A site that mixes aromatic rings with charged and polar groups sets a binder two chemical tasks: it must cover nonpolar surface, and it must compensate the polar groups that it takes out of water. The target here, a bacterial PadR family transcriptional regulator, offered such a site across helices, strands and loops.

Target sequence: MGISMSGSLDLLQGTLDLLVLKGLSWGPMHGYAVATLIRERSGEEFLVEEGALYPALHRLERRGWVESEWGLSENNRKAKFYRLTGKGRSQLRSEVSLWERYVSAVGKVLHPAER

Starting binder, a helical minibinder of 84 residues: SEELQDKIDFARGKADDIMDKAKKTRDREELRRMLEEIKRLLRKARRLLREARRNGDKELEEEAKEFIATLKQNIAQLERMIAN

All structures were computed, and every effect on binding was calculated rather than measured. Each design was built from, and compared with, the best one so far, called the reference. Residues belong to the binder unless marked as the target's.

## Design 1: Glu2 and Asp20

For the binder carrying p.Glu2Leu and p.Asp20Met, predicted association was favored over the starting design. In the N-terminal loop, Glu2 had rested against target His58, whereas Leu2 lay against target Glu50 and Tyr54. In helix 1, Asp20 had hydrogen-bonded to target Asn75 but sat near the negative target Glu74, which the neutral Met20 only grazed. Better nonpolar contact, relief of repulsion, or both may have helped. Both substitutions were carried forward.

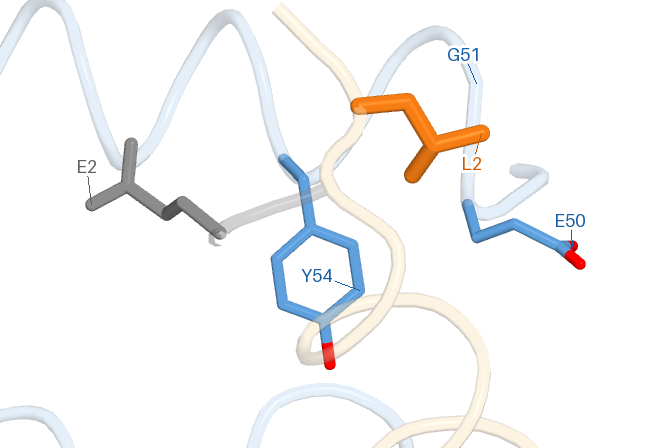
Substitution p.Glu2Leu near target Glu50, Gly51 and Tyr54, with the old binder laid onto the new pose, the old side chain gray, the new one orange and target residues blue. Here and below, any dashes link polar atoms that lie close in one sampled model; a bond that most other predictions lack is treated as absent in the text.

## Design 2: Phe10 and Glu63

The computed binding outcome for p.Phe10Trp with p.Glu63Leu, compared with the reference, was a loss. Phe10, in helix 1, had nestled among target Gly31, Tyr32, Ala35, Glu50, Leu53 and Tyr54. Trp10 exchanged target Gly31 for Glu49 and added hydrogen bonds to target Glu50 and, through the backbone, Tyr54. In helix 3, Leu63 gave up the salt bridge to target Lys78, which may have outweighed those additions. The reference stood.

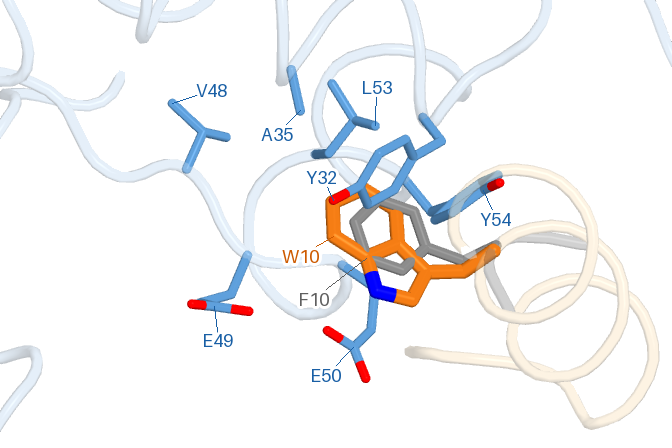
Substitution p.Phe10Trp among target Tyr32, Ala35, Glu50, Leu53 and Tyr54.

## Design 3: Phe10 and Asp17

The variant with p.Phe10Trp and p.Asp17Ile was predicted to be a stronger binder than the reference. Trp10 made the same contacts as in design 2. Further along helix 1, Asp17 had touched target Tyr32, while Ile17 reached target His30 as well, offering these rings a nonpolar surface. Asp9 also gained a salt bridge to target Lys80. Since designs 2 and 3 shared the tryptophan, their difference lay in adding Ile17, keeping Glu63, or both. This design became the reference.

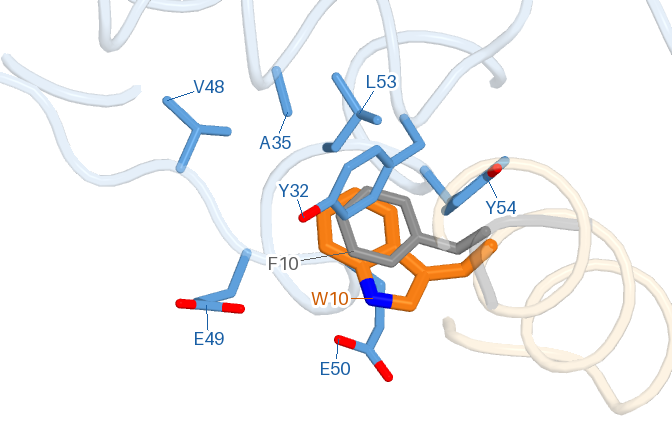
Substitution p.Phe10Trp with target Tyr32, Glu49, Glu50 and Tyr54.

## Design 4: Asp6 and Arg12

The modelled effect of p.Asp6Val and p.Arg12Leu on affinity was detrimental. In helix 1, Asp6 had contacted target Tyr54 and hydrogen-bonded to target His58. Valine, whose side chain cannot form that bond, met target Glu50 and Tyr54, and Leu2 lost its hold on both. Leu12 settled against target Arg77, where Arg12 had only skimmed the target's strands. The disruption around position 6 was the likelier cause. Neither substitution was kept.

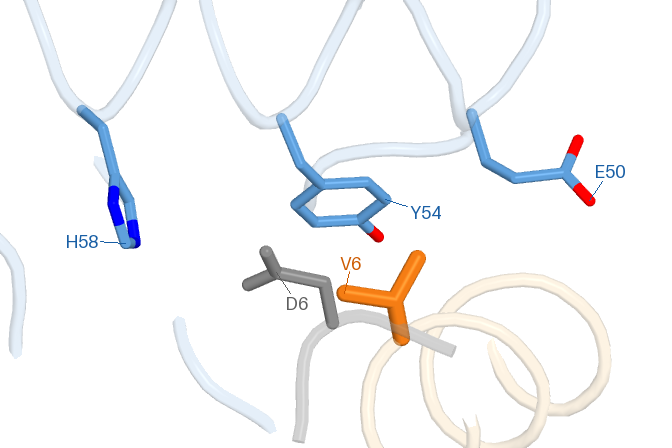
Substitution p.Asp6Val beside target Glu50, Tyr54 and His58.

## Design 5: Asp6 and Asp9

With p.Asp6Tyr and p.Asp9Leu, predicted association was disfavored relative to the reference. Tyr6 lay against target Tyr54 and Pro55, without the bond to target His58. One helical turn away, Leu9 touched target Tyr54, Trp70 and Lys80 but could not replace the salt bridge to that lysine. Leu2 again lost contacts, and Trp10 lost its bond to target Glu50. The added nonpolar surface apparently did not repay these losses, and the reference stood.

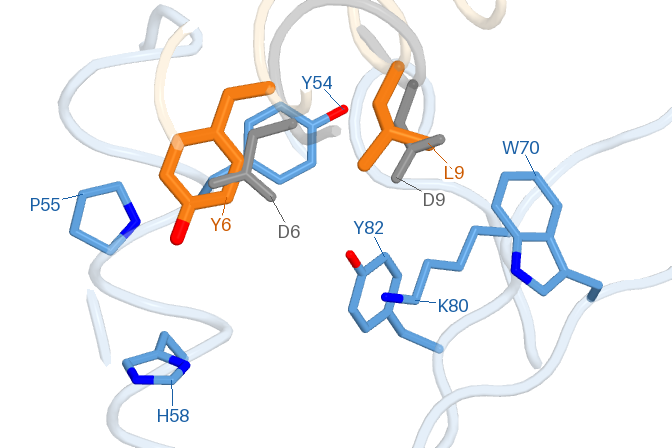
Substitutions p.Asp6Tyr and p.Asp9Leu with target Tyr54, Pro55, His58, Trp70 and Lys80.

## Design 6: Arg12 and Gln73

For p.Arg12Val with p.Gln73Trp, the computed binding outcome was a wash. Val12 gained contact with target Arg77, while Trp73, in helix 3, lost the glutamine's hydrogen bond to it and found no lasting partner. Asp16 rearranged its bonds along the target's Ser73 to Asn75 segment, and Lys23 released target Asn75. Gains and losses may have cancelled. The reference was retained.

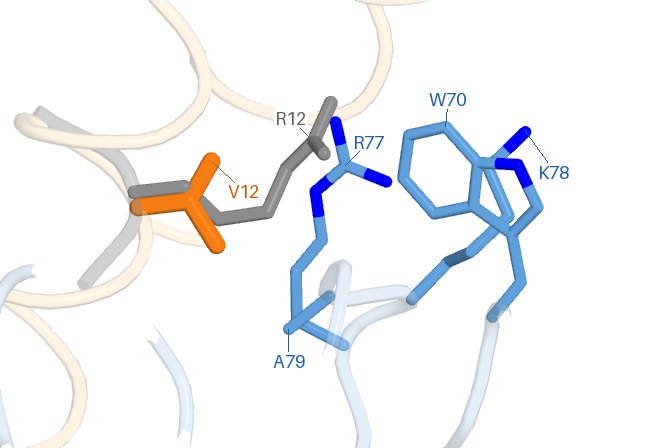
Substitution p.Arg12Val near target Trp70, Arg77, Lys78 and Ala79.

## Design 7: Trp10 and Lys14

The variant with p.Trp10Arg and p.Lys14Leu was predicted to bind far more weakly than the reference. Trp10 had covered a broad, partly nonpolar patch, and Lys14 had leaned on target Tyr32. The variant could not be placed reliably, so its contacts were unknown. Replacing a large ring with a flexible, charged chain plausibly removed an anchor, although Leu14 may have contributed. Both were discarded.

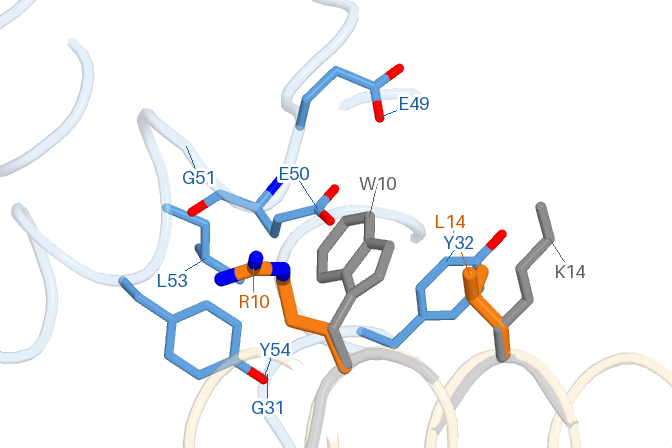
Substitutions p.Trp10Arg and p.Lys14Leu, laid onto the earlier design's pose, with target Tyr32, Glu50, Leu53 and Tyr54.

## Design 8: Asp9 and Asp16

The expected effect of p.Asp9Phe and p.Asp16His on affinity was severely detrimental. Asp9 had paired with target Lys80, and Asp16, also in helix 1, had hydrogen-bonded to target His30, Ser73 and Asn75. No trustworthy arrangement of the complex emerged. Bulky rings probably could not stand in for compact carboxylates, but their separate costs remained unknown. The reference stood.

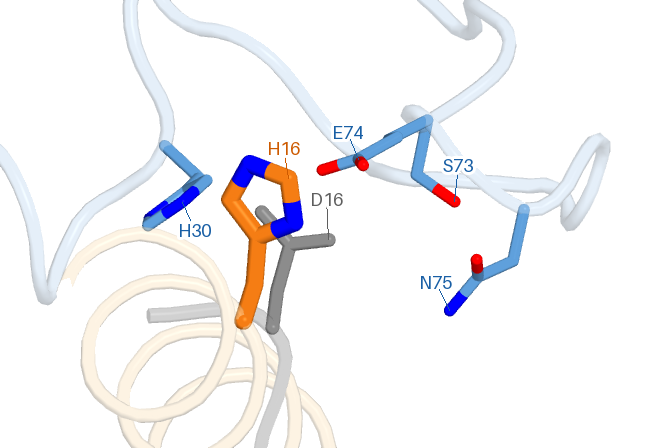
Substitution p.Asp16His with target His30, Ser73, Glu74 and Asn75.

## Design 9: Glu59 and Asn74

For the binder carrying p.Glu59Arg and p.Asn74Asp, modelled association was favored over the reference. Both positions lay in helix 3. Asn74 had only brushed target Arg77, whereas the similarly sized but negative Asp74 formed a salt bridge with it. That arginine also gained contact with Asp16 while leaving Thr70 and Gln73. Position 59 had no persistent target contact before or after, so the new charge pair was the likelier explanation, though it was not tested alone. Both substitutions were carried forward.

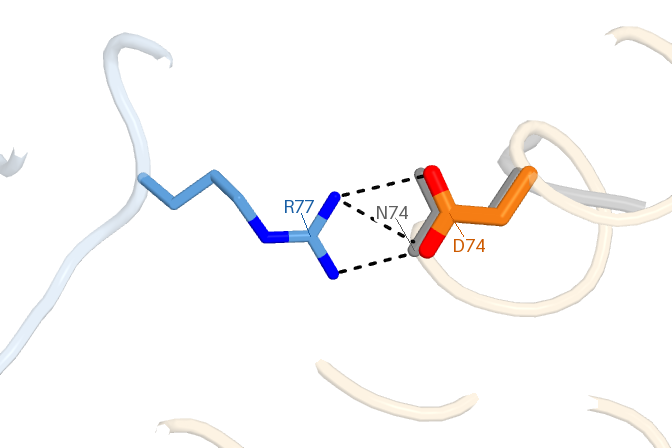
Substitution p.Asn74Asp beside target Arg77.

## Design 10: Ser1 and Lys23

Against the new reference, the predicted binding outcome for p.Ser1Asn with p.Lys23Arg was a wash. Asn1 lost only a glancing contact with target Pro55. In helix 1, Arg23 preserved the lysine's charge and its hydrogen bond to target Asn75, consistent with a conservative exchange. Neither was kept.

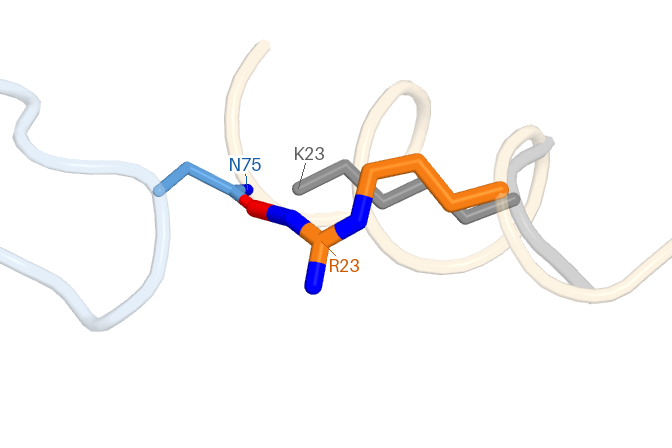
Substitution p.Lys23Arg beside target Asn75.

## Design 11: Lys44 and Phe67

The variant with p.Lys44Ala and p.Phe67Leu was about equal to the reference in computed binding. Ala44 removed a salt bridge from helix 2 to target Glu50, and Leu67, in helix 3, lost a faint contact with target Arg77. Either the bridge contributed little, or new contacts, from Arg12 to target Ala79 and from Met19 to target Arg77, compensated. The reference was unchanged.

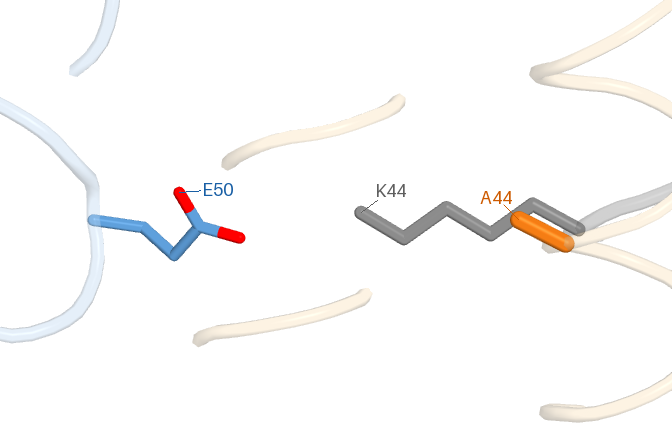
Substitution p.Lys44Ala near target Glu50.

## Design 12: Ala15 and Ile17

The predicted effect of p.Ala15Met and p.Ile17Thr on affinity was detrimental. In helix 1, Met15 scarcely reached target Arg77, just as alanine had. The smaller, more polar Thr17 kept contact with target Tyr32 but lost target His30, suggesting that spanning both rings mattered. Asp16 also slipped off target Arg77. The design was set aside.

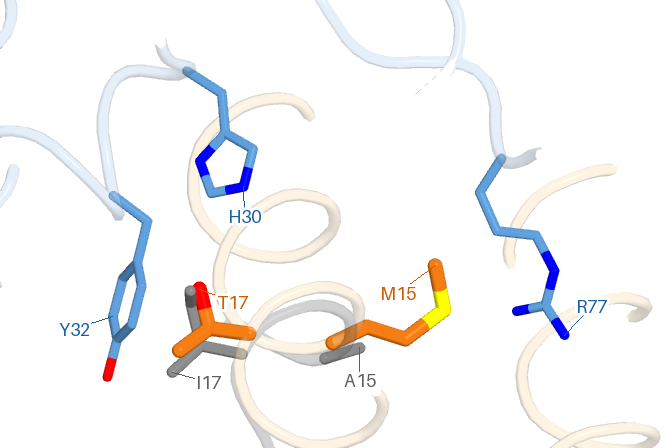
Substitutions p.Ile17Thr and p.Ala15Met with target His30, Tyr32 and Arg77.

## Design 13: Asp6 and Ala15

With p.Asp6Thr and p.Ala15Glu, modelled association was strongly disfavored relative to the reference. Glu15 turned a marginal contact into a salt bridge with target Arg77. However, Thr6 retained only target Tyr54, abandoning target His58, and Leu2 came away from target Glu50, Gly51 and Tyr54. These N-terminal losses probably outweighed the bridge. Neither substitution was kept.

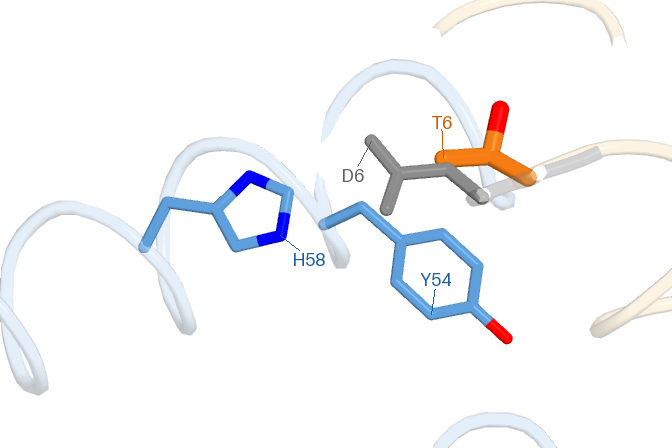
Substitution p.Asp6Thr beside target Tyr54 and His58.

## Design 14: Ala15 and Phe67

The computed binding outcome for p.Ala15Ser with p.Phe67Thr was neither a gain nor a loss. The serine hydroxyl hydrogen-bonded to target Arg77, while Thr67 gave up the phenylalanine's slight contact there. Asp9 lost its salt bridge to target Lys80, perhaps offsetting the new bond. The reference stood.

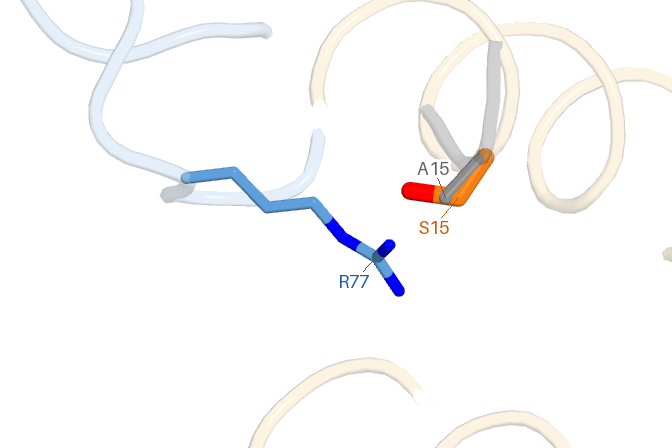
Substitution p.Ala15Ser beside target Arg77.

## Design 15: Leu2 and Ile17

The variant with p.Leu2His and p.Ile17Ser was expected to be a weaker binder than the reference. His2 touched target His58 instead of target Glu50, Gly51 and Tyr54, and Ser17 held target Tyr32 without reaching His30. Both positions thus returned to their starting contacts, which suggested that aliphatic side chains suited at least one of them better. Both substitutions were dropped.

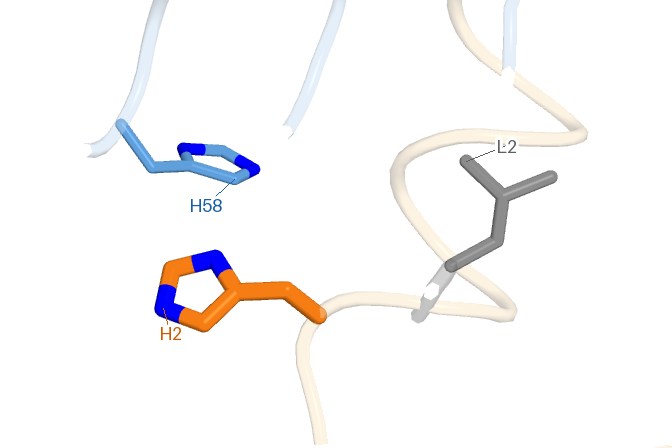
Substitution p.Leu2His near target His58, with the old binder laid onto the new pose.

## Design 16: Asp6 and Ala15

The modelled effect of p.Asp6Ile and p.Ala15Glu on affinity was detrimental. Ile6 met target Glu50 and Tyr54 but lost target His58, Leu2 was again dislodged, and Glu15 again paired with target Arg77. The penalty was smaller than in design 13, which differed only at position 6, perhaps because isoleucine supplied more nonpolar contact than threonine. The reference was retained.

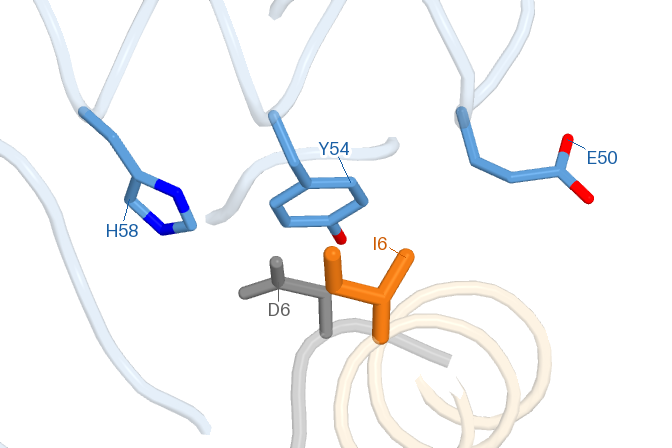
Substitution p.Asp6Ile with target Glu50, Tyr54 and His58.

## What the predictions favored

Design 9 was the best overall, with a confidently modelled interface and far better predicted binding than the start. It carried p.Glu2Leu, p.Phe10Trp, p.Asp17Ile, p.Asp20Met, p.Glu59Arg and p.Asn74Asp.

Final sequence: SLELQDKIDWARGKADIIMMKAKKTRDREELRRMLEEIKRLLRKARRLLREARRNGDKRLEEEAKEFIATLKQDIAQLERMIAN

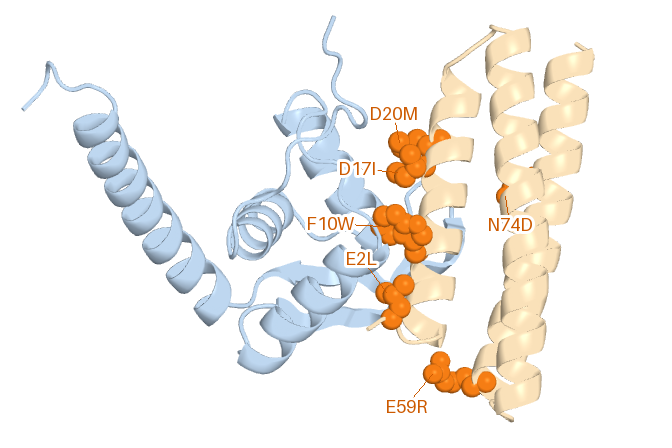
The whole final complex, with the target pale blue, the binder pale orange and side chains that differ from the start as orange spheres.

Because substitutions came in pairs, preferences at single positions remained inferences. Helix 1 carried most of the interface. The predictions favored a large aromatic residue at position 10, among target Tyr32, Leu53 and Tyr54, with aliphatic residues at position 2, against target Tyr54, and position 17, across target His30 and Tyr32. They also favored well-placed carboxylates: Asp6 for target His58, Asp9 for target Lys80, Asp16 for target His30, Ser73 and Asn75, Asp74 for target Arg77, and possibly Glu63 for target Lys78. Positions 1, 23, 44, 67 and 73 tolerated the changes tried.

The predictions argued against an acid at position 20 near target Glu74, a small polar residue at 17, arginine at 10, and rings at 9 and 16 together. Most consistently, they disfavored replacing Asp6: every design that did so lost the bond to target His58 and unseated Leu2, whatever it gained elsewhere.